The target is phosphohistidine phosphatase from Streptomyces.

Target sequence: MSVDVPRSIVLLRHAKADWPQVADHERPLADRGRQEAPLAGEWIAAQGLSPQRTLCSTATRTRETWKLVVQHLPHRPKTVYEERLYEAPPGQIIEVVNETPDEVRDLLVIGHNPGMQAVADLVAGSAQEEARARLERGFPTAAVAVLRFSGPWKSVEPGSAELTAFWTPHS

Starting binder sequence: ELSPDEMLRRFRELDRYFRRNVRGRYDRFQYRFLRRRFRYHYRRGDYRQARQFLRYFYRFYLRYRRRR

This is the structural model for those sequences.
Amino acid sequence: MSVDVPRSIVLLRHAKADWPQVADHERPLADRGRQEAPLAGEWIAAQGLSPQRTLCSTATRTRETWKLVVQHLPHRPKTVYEERLYEAPPGQIIEVVNETPDEVRDLLVIGHNPGMQAVADLVAGSAQEEARARLERGFPTAAVAVLRFSGPWKSVEPGSAELTAFWTPHS
Amino acid sequence: ELSPDEMLRRFRELDRYFRRNVRGRYDRFQYRFLRRRFRYHYRRGDYRQARQFLRYFYRFYLRYRRRR
Repeated sequence: MSVDVPRSIVLLRHAKADWPQVADHERPLADRGRQEAPLAGEWIAAQGLSPQRTLCSTATRTRETWKLVVQHLPHRPKTVYEERLYEAPPGQIIEVVNETPDEVRDLLVIGHNPGMQAVADLVAGSAQEEARARLERGFPTAAVAVLRFSGPWKSVEPGSAELTAFWTPHS
Repeated sequence: ELSPDEMLRRFRELDRYFRRNVRGRYDRFQYRFLRRRFRYHYRRGDYRQARQFLRYFYRFYLRYRRRR
């Protein structure tokens, strides 16, 4: 098991959710979100990324986002529905990411703001200039950040990765 | 909806609390991140986003206080 193996963290904020009279955890996607989520999947595939594992928050809106995204990936990753990602702060997201087995090269994480923007900002010790500029403006629903690092998953910490891309459905 | 002055007043209360109380690597980052995001939107007059980040900041305060 090589500690110098390049790995990717793909951060996806759930697509736009609706506001019917249900608990927050059970909010479904809005029509716009259902239209935009597949675009994120198409973009991830177009980058040559093939996640072997997905960590998806248990919320309905993240599960529904995932169902629409996964259809566009070259291979279906092993999926873990993780309660600790539901509206998680960045430190908790990092702890969950650190538990990833080292045989995983590319990890997809589907969660919520402000945690998605916060963890992207925290973990990126360096960044492609355009990606940093886009992330600084915000992390909208269905947006994707790609962070790359070398080493084991337990080594993911503040400043340990490079932000190599940031995509939004309305770039 | 909170006025800009009310937002700033509540932000300053939260900012003072965390300056005095925040401990731990990730909680310090979370505090600084939320402070920076609120100021960014407030300074630009983007009060919708400023209110959203003030809500995030207050939720962080409630969770942080419960852990202490």

All the structures and binding effects that follow are predicted by computation, and none is an experimental finding.

## Variant 1: positions 25 and 34

We begin with R25->L and L34->R, both in the binder's second helix. The predicted effect is strongly negative. In the starting design, R25 rests against the target's P158 and L34 against its P114, but the variant cannot be placed reliably on the target. A charged arginine may be a poor replacement for leucine beside a nonpolar proline ring, although either substitution could be responsible.

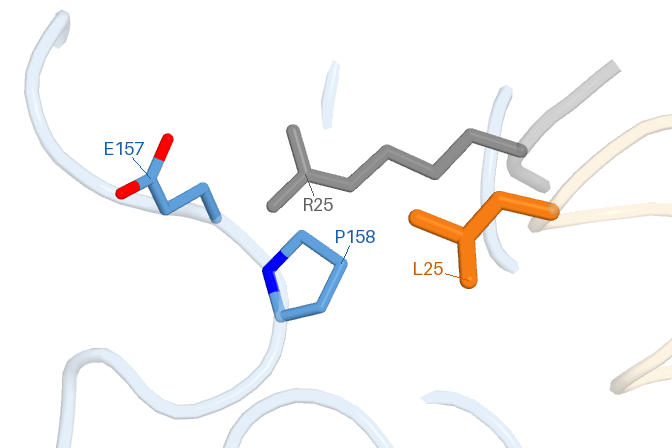
R25->L is shown near the target's E157 and P158, with the old side chain in gray, the new one in orange and target residues in blue. Dashes in these pictures mark polar contacts in a single prediction; the text counts only contacts that most of the models share.

## Variant 2: positions 34 and 36

Back on the starting design, we try L34->Y with R36->W, and the predicted effect is again strongly negative. Besides putting a bulkier ring where L34 meets the target's P114, this removes the charge that lets R36 form a salt bridge with the target's D121. No dependable bound structure emerges, so we cannot separate possible crowding from the loss of that pairing.

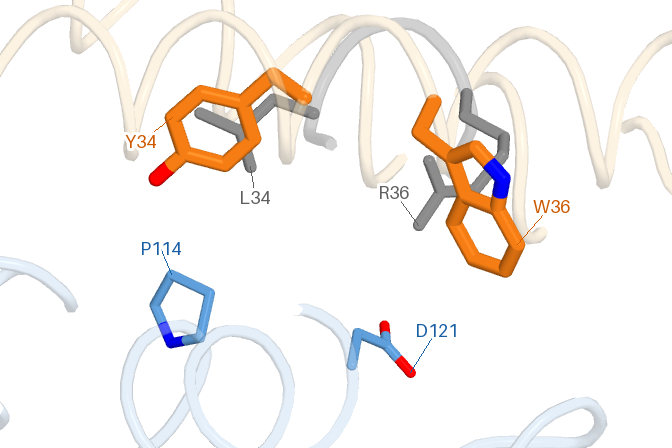
L34->Y and R36->W are shown with the target's P114 and D121.

## Variant 3: position 56

Y56->A, in the binder's third helix, has a large negative predicted effect. The tyrosine lies against the target's N113 and P114, and with alanine the binder's placement becomes uncertain. A methyl group covers far less surface than an aromatic ring, so this patch probably needs something alanine cannot supply.

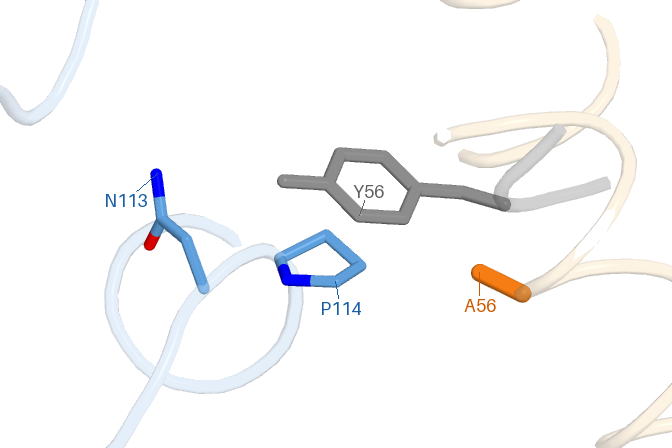
Y56->A is shown beside the target's N113 and P114.

## Variant 4: position 56

Y56->F keeps the ring and removes only the hydroxyl. Here too, the predicted effect is strongly negative. Phenylalanine still touches the target's N113 and P114, so the contacts do not explain the drop. Taking this together with the alanine variant, we can infer that the whole tyrosine matters, hydroxyl included, though we see no hydrogen bond to account for it.

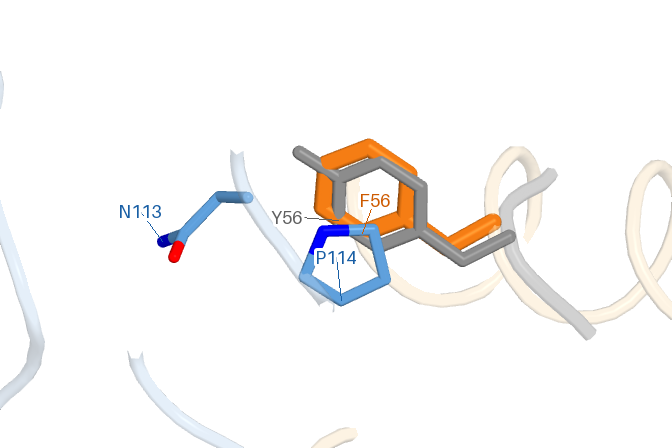
Y56->F is shown with the target's N113 and P114.

## Variant 5: positions 29 and 37

Next come F29->Y and R37->H in the second helix, for which the predicted effect is negative. F29 sits against a nonpolar patch made of the target's P90, A118 and L122, while tyrosine retains only L122. R37 makes a salt bridge with the target's E136 and a hydrogen bond to its backbone, whereas histidine simply leans on that residue.

The binder's R36 picks up a salt bridge to E136, apparently without making up the difference. An added hydroxyl may suit the nonpolar patch poorly, but both substitutions could contribute.

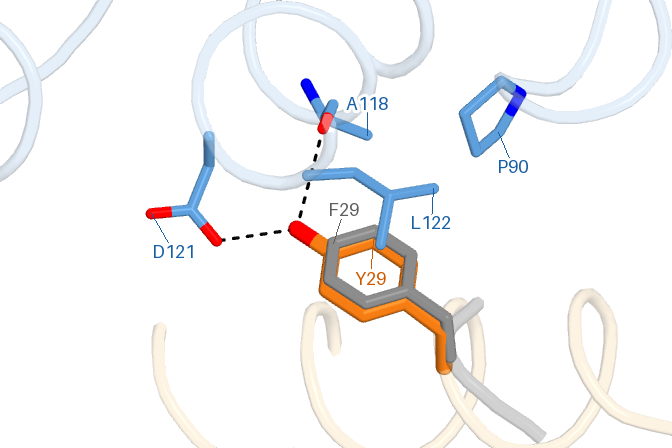
F29->Y is shown among the target's P90, A118, D121 and L122.

## Variant 6: position 68

For R68->Q, the predicted effect is essentially neutral. This is the binder's last residue, in a loop, and neither side chain keeps a lasting contact with the target. Its charge seems to matter little, and the starting sequence remains the best design so far.

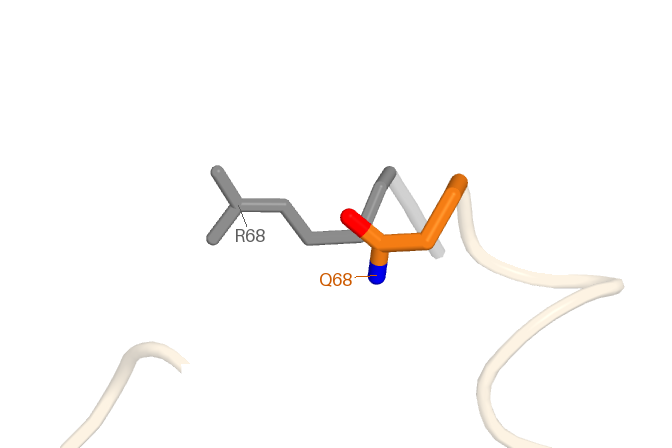
R68->Q is shown, with no target residue near enough to be drawn.

## Variant 7: positions 29 and 37

Now we combine F29->L with R37->Q, and the predicted effect is positive. Leucine keeps the contact with the target's L122, gives up P90 and A118, and reaches P158. Glutamine leaves the target's E136 and hydrogen bonds to Q117 instead. Nearby, the binder's Y26 no longer touches L122.

Leucine may fit more comfortably between L122 and P158, and glutamine's amide, which both donates and accepts hydrogen bonds, is a natural partner for another glutamine. The credit belongs to the pair, and both are carried forward in the best design so far.

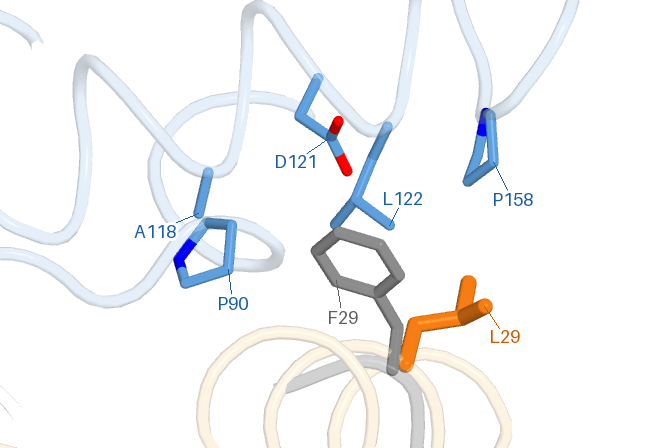
F29->L is shown with the target's P90, A118, D121, L122 and P158.

## Variant 8: position 33

On this new background, the predicted effect of F33->M is strongly negative. F33, in the second helix, lies across Q117, A118 and D121 on a target helix. Methionine holds on to A118 and D121 but loses Q117.

The binder's R25 and Q37 gain hydrogen bonds to the target backbone, at P158 and E136 respectively, yet these do not rescue the variant. A slender, flexible chain probably covers this helix less well than a broad, rigid ring.

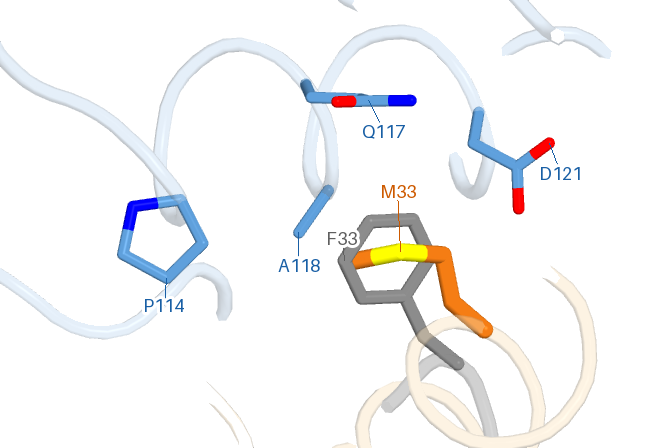
F33->M is shown against the target's P114, Q117, A118 and D121.

## Variant 9: position 26

With Y26->R, also in the second helix, we get a large negative predicted effect. Tyrosine nestles against the target's G91, I94 and P158, and the arginine variant has no trustworthy bound arrangement. Glycine leaves room for a ring to come close, and isoleucine and proline offer nonpolar surface, so a flexible, charged side chain is plausibly a poor match.

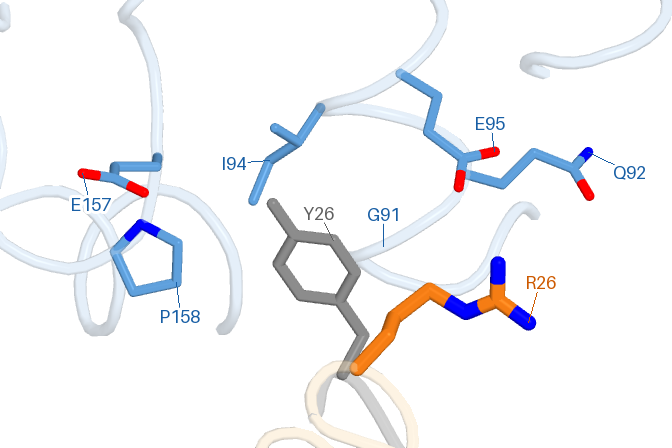
Y26->R is shown with the variant laid onto the earlier design's pose, near the target's G91, Q92, I94, E95, E157 and P158.

## Variant 10: position 59

R59->Q, in the third helix, comes out about neutral in its predicted effect. In the best design so far, R59 forms a salt bridge with E87 in a target loop, while glutamine finds no steady partner. The bridge therefore looks dispensable, perhaps because water competes well for both charges. With nothing gained, we keep R59.

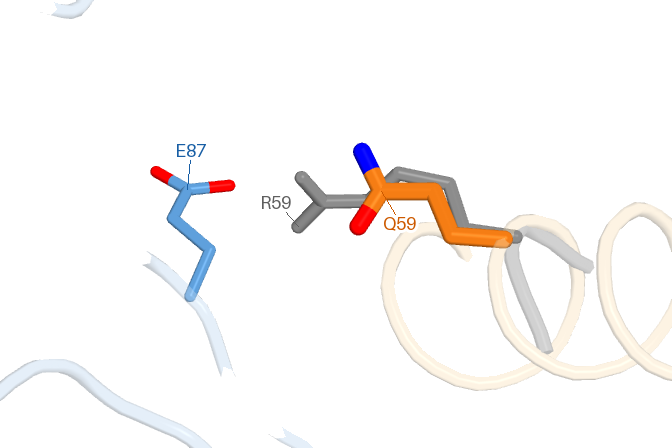
R59->Q is shown near the target's E87.

## Variant 11: positions 37 and 59

Pairing Q37->M with R59->I gives a negative predicted effect. Methionine lacks the amide that hydrogen bonds to the target's Q117, and it only grazes Q117 and E136. Isoleucine loses the salt bridge to the target's E87 and puts nothing lasting in its place. Since the previous variant gave up that bridge at little cost, suspicion falls on position 37, though isoleucine may carry a penalty of its own.

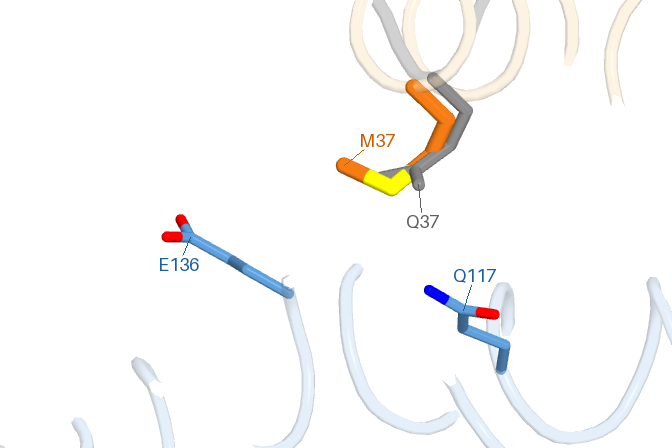
Q37->M is shown with the target's Q117 and E136.

## Variant 12: position 30

We turn to Q30->E in the second helix, where the predicted effect is positive. Glutamate rests on the target's P90 just as glutamine does, and elsewhere the binder's Y40 comes into contact with the target's E136.

The unchanged local contact does not explain the gain. The negative charge might steady this arginine-rich binder or adjust how it sits, but that is conjecture. E30 joins L29 and Q37 in the best design so far.

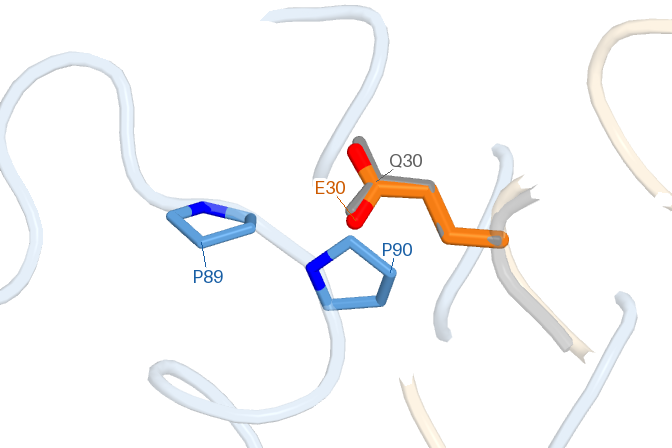
Q30->E is shown beside the target's P89 and P90.

## Variant 13: positions 25 and 26

The predicted effect of making R25->I and Y26->L together is negative. By now, R25 forms a salt bridge with the target's E157 as well as touching P158, and isoleucine maintains neither interaction. Leucine at 26 still reaches P158 but loses the target's G91 and I94. Nonpolar character alone seems insufficient here, with reach and shape probably counting too, although we cannot divide the loss between the substitutions.

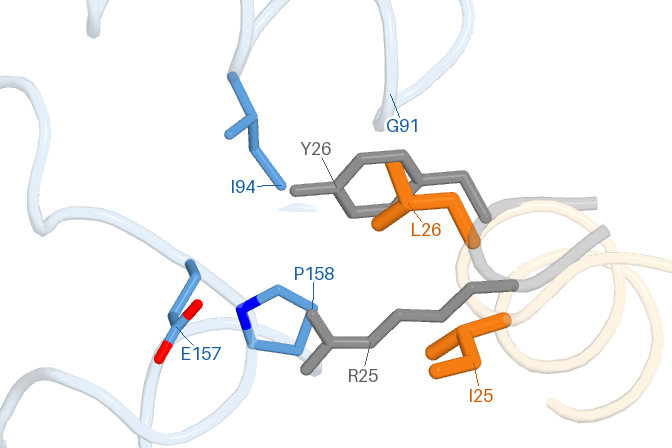
Y26->L and R25->I are shown with the target's G91, I94, E157 and P158.

## Variant 14: position 33

For F33->N, the predicted effect is strongly negative. The ring's contacts with the target's Q117, A118 and D121 give way to a complex too uncertain to interpret. Asparagine is small and polar, and it favors helices less than phenylalanine does. As with methionine, the likely problem is the loss of a broad surface against the target helix.

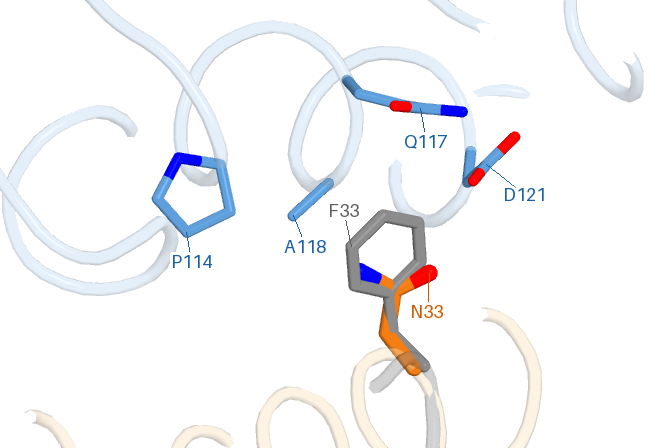
F33->N is shown near the target's P114, Q117, A118 and D121.

## Variant 15: position 29

L29->T has a large negative predicted effect. Leucine spans the target's L122 and P158, whereas threonine touches only L122. It is shorter, carries a hydroxyl and branches next to the backbone, which is awkward in a helix. The earlier tyrosine variant also brought a hydroxyl here and kept only L122, so this site appears to prefer a fully nonpolar side chain with enough reach.

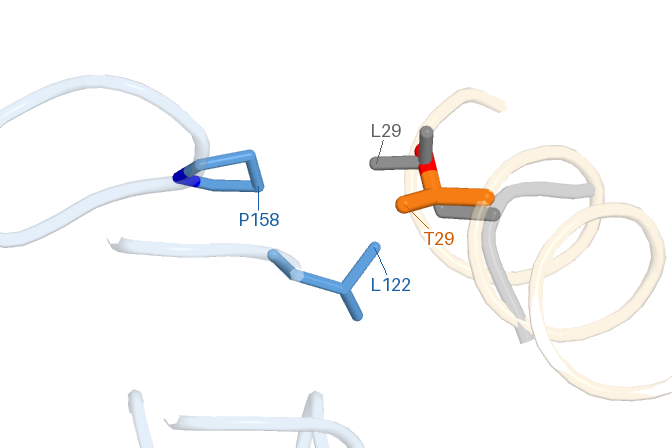
L29->T is shown with the target's L122 and P158.

## Variant 16: positions 25 and 33

When we combine R25->M and F33->T, the predicted effect is strongly negative. Methionine stays against the target's P158 but cannot form the salt bridge to E157. Threonine touches the same target residues as phenylalanine, Q117, A118 and D121, though with a much smaller side chain.

The surroundings shift as well. The binder's Q37 now just rests on Q117 and hydrogen bonds to the backbone of E136 instead, while its H41 bonds to the backbone of the target's R137. The binder's R59 loses its bridge to E87, and its R63 leaves the target's P89. The result fits the other replacements of F33, but R25->M may share the blame.

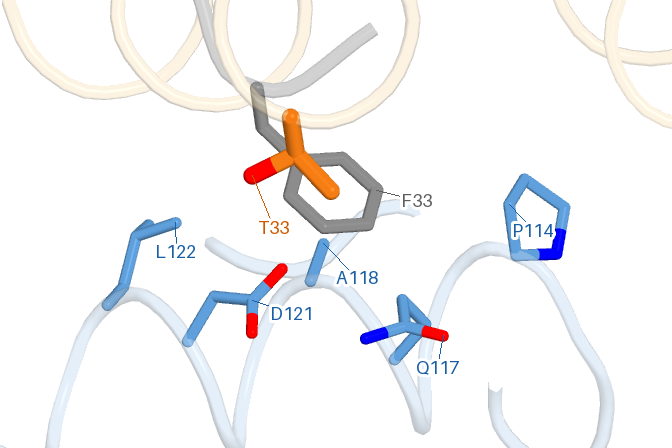
F33->T is shown with the target's P114, Q117, A118, D121 and L122.

## Variant 17: position 34

With L34->V, the predicted effect is negative. Leucine reaches the target's P114, and the shorter valine makes no sustained contact. The binder's F53 now touches P114, but its Y40 loses the target's E136, Y56 loses N113, and R59 loses the salt bridge to E87. Leucine's length and shape probably help seat both helices, which also fits the earlier paired variants carrying arginine or tyrosine here.

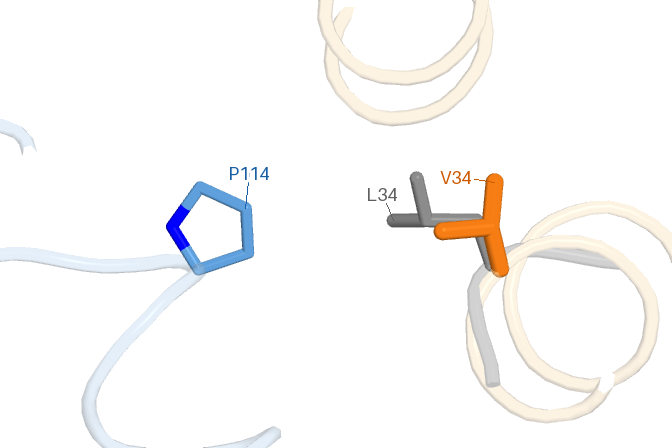
L34->V is shown beside the target's P114.

## What the predictions favor

The best design overall is variant 12, carrying F29->L, Q30->E and R37->Q. It is predicted to bind far better than the starting design, and its interface is modelled with confidence.

Final binder sequence: ELSPDEMLRRFRELDRYFRRNVRGRYDRLEYRFLRRQFRYHYRRGDYRQARQFLRYFYRFYLRYRRRR

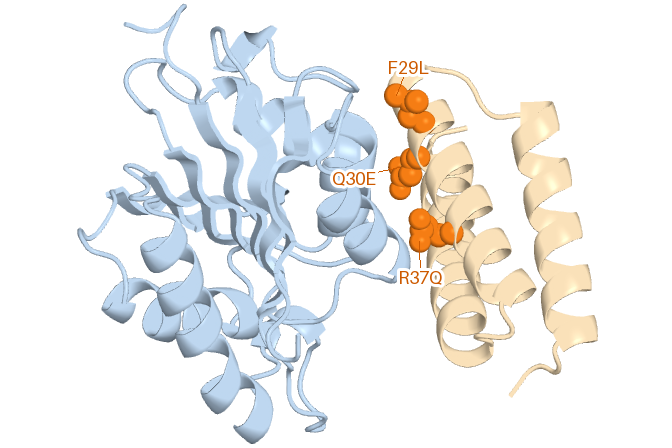
The whole final complex is shown with the target in pale blue, the binder in pale orange and the side chains that differ from the start as orange spheres.

For this target, the predictions favor a core of closely fitting aromatic and nonpolar side chains. The binder's F33 covers the target's Q117, A118 and D121, its Y26 meets G91, I94 and P158, and its Y56, with the hydroxyl intact, sits on N113 and P114. Leucine suits binder position 29, between the target's L122 and P158, and position 34, against P114.

Around this core, the predictions favor glutamate at binder position 30, beside the target's P90, and glutamine at 37, bonded to Q117, although the glutamine's benefit is seen only together with L29. The binder's R25 and R36 pair with the target's E157 and D121 and seem worth keeping, but neither is tested alone. Positions 59 and 68 tolerate glutamine.

The changes to avoid are removing the aromatic rings, shortening the leucines and bringing new charge or polarity onto the nonpolar patches. Even a substitution that touches the same target residues, as Y56->F does, can carry a large predicted cost.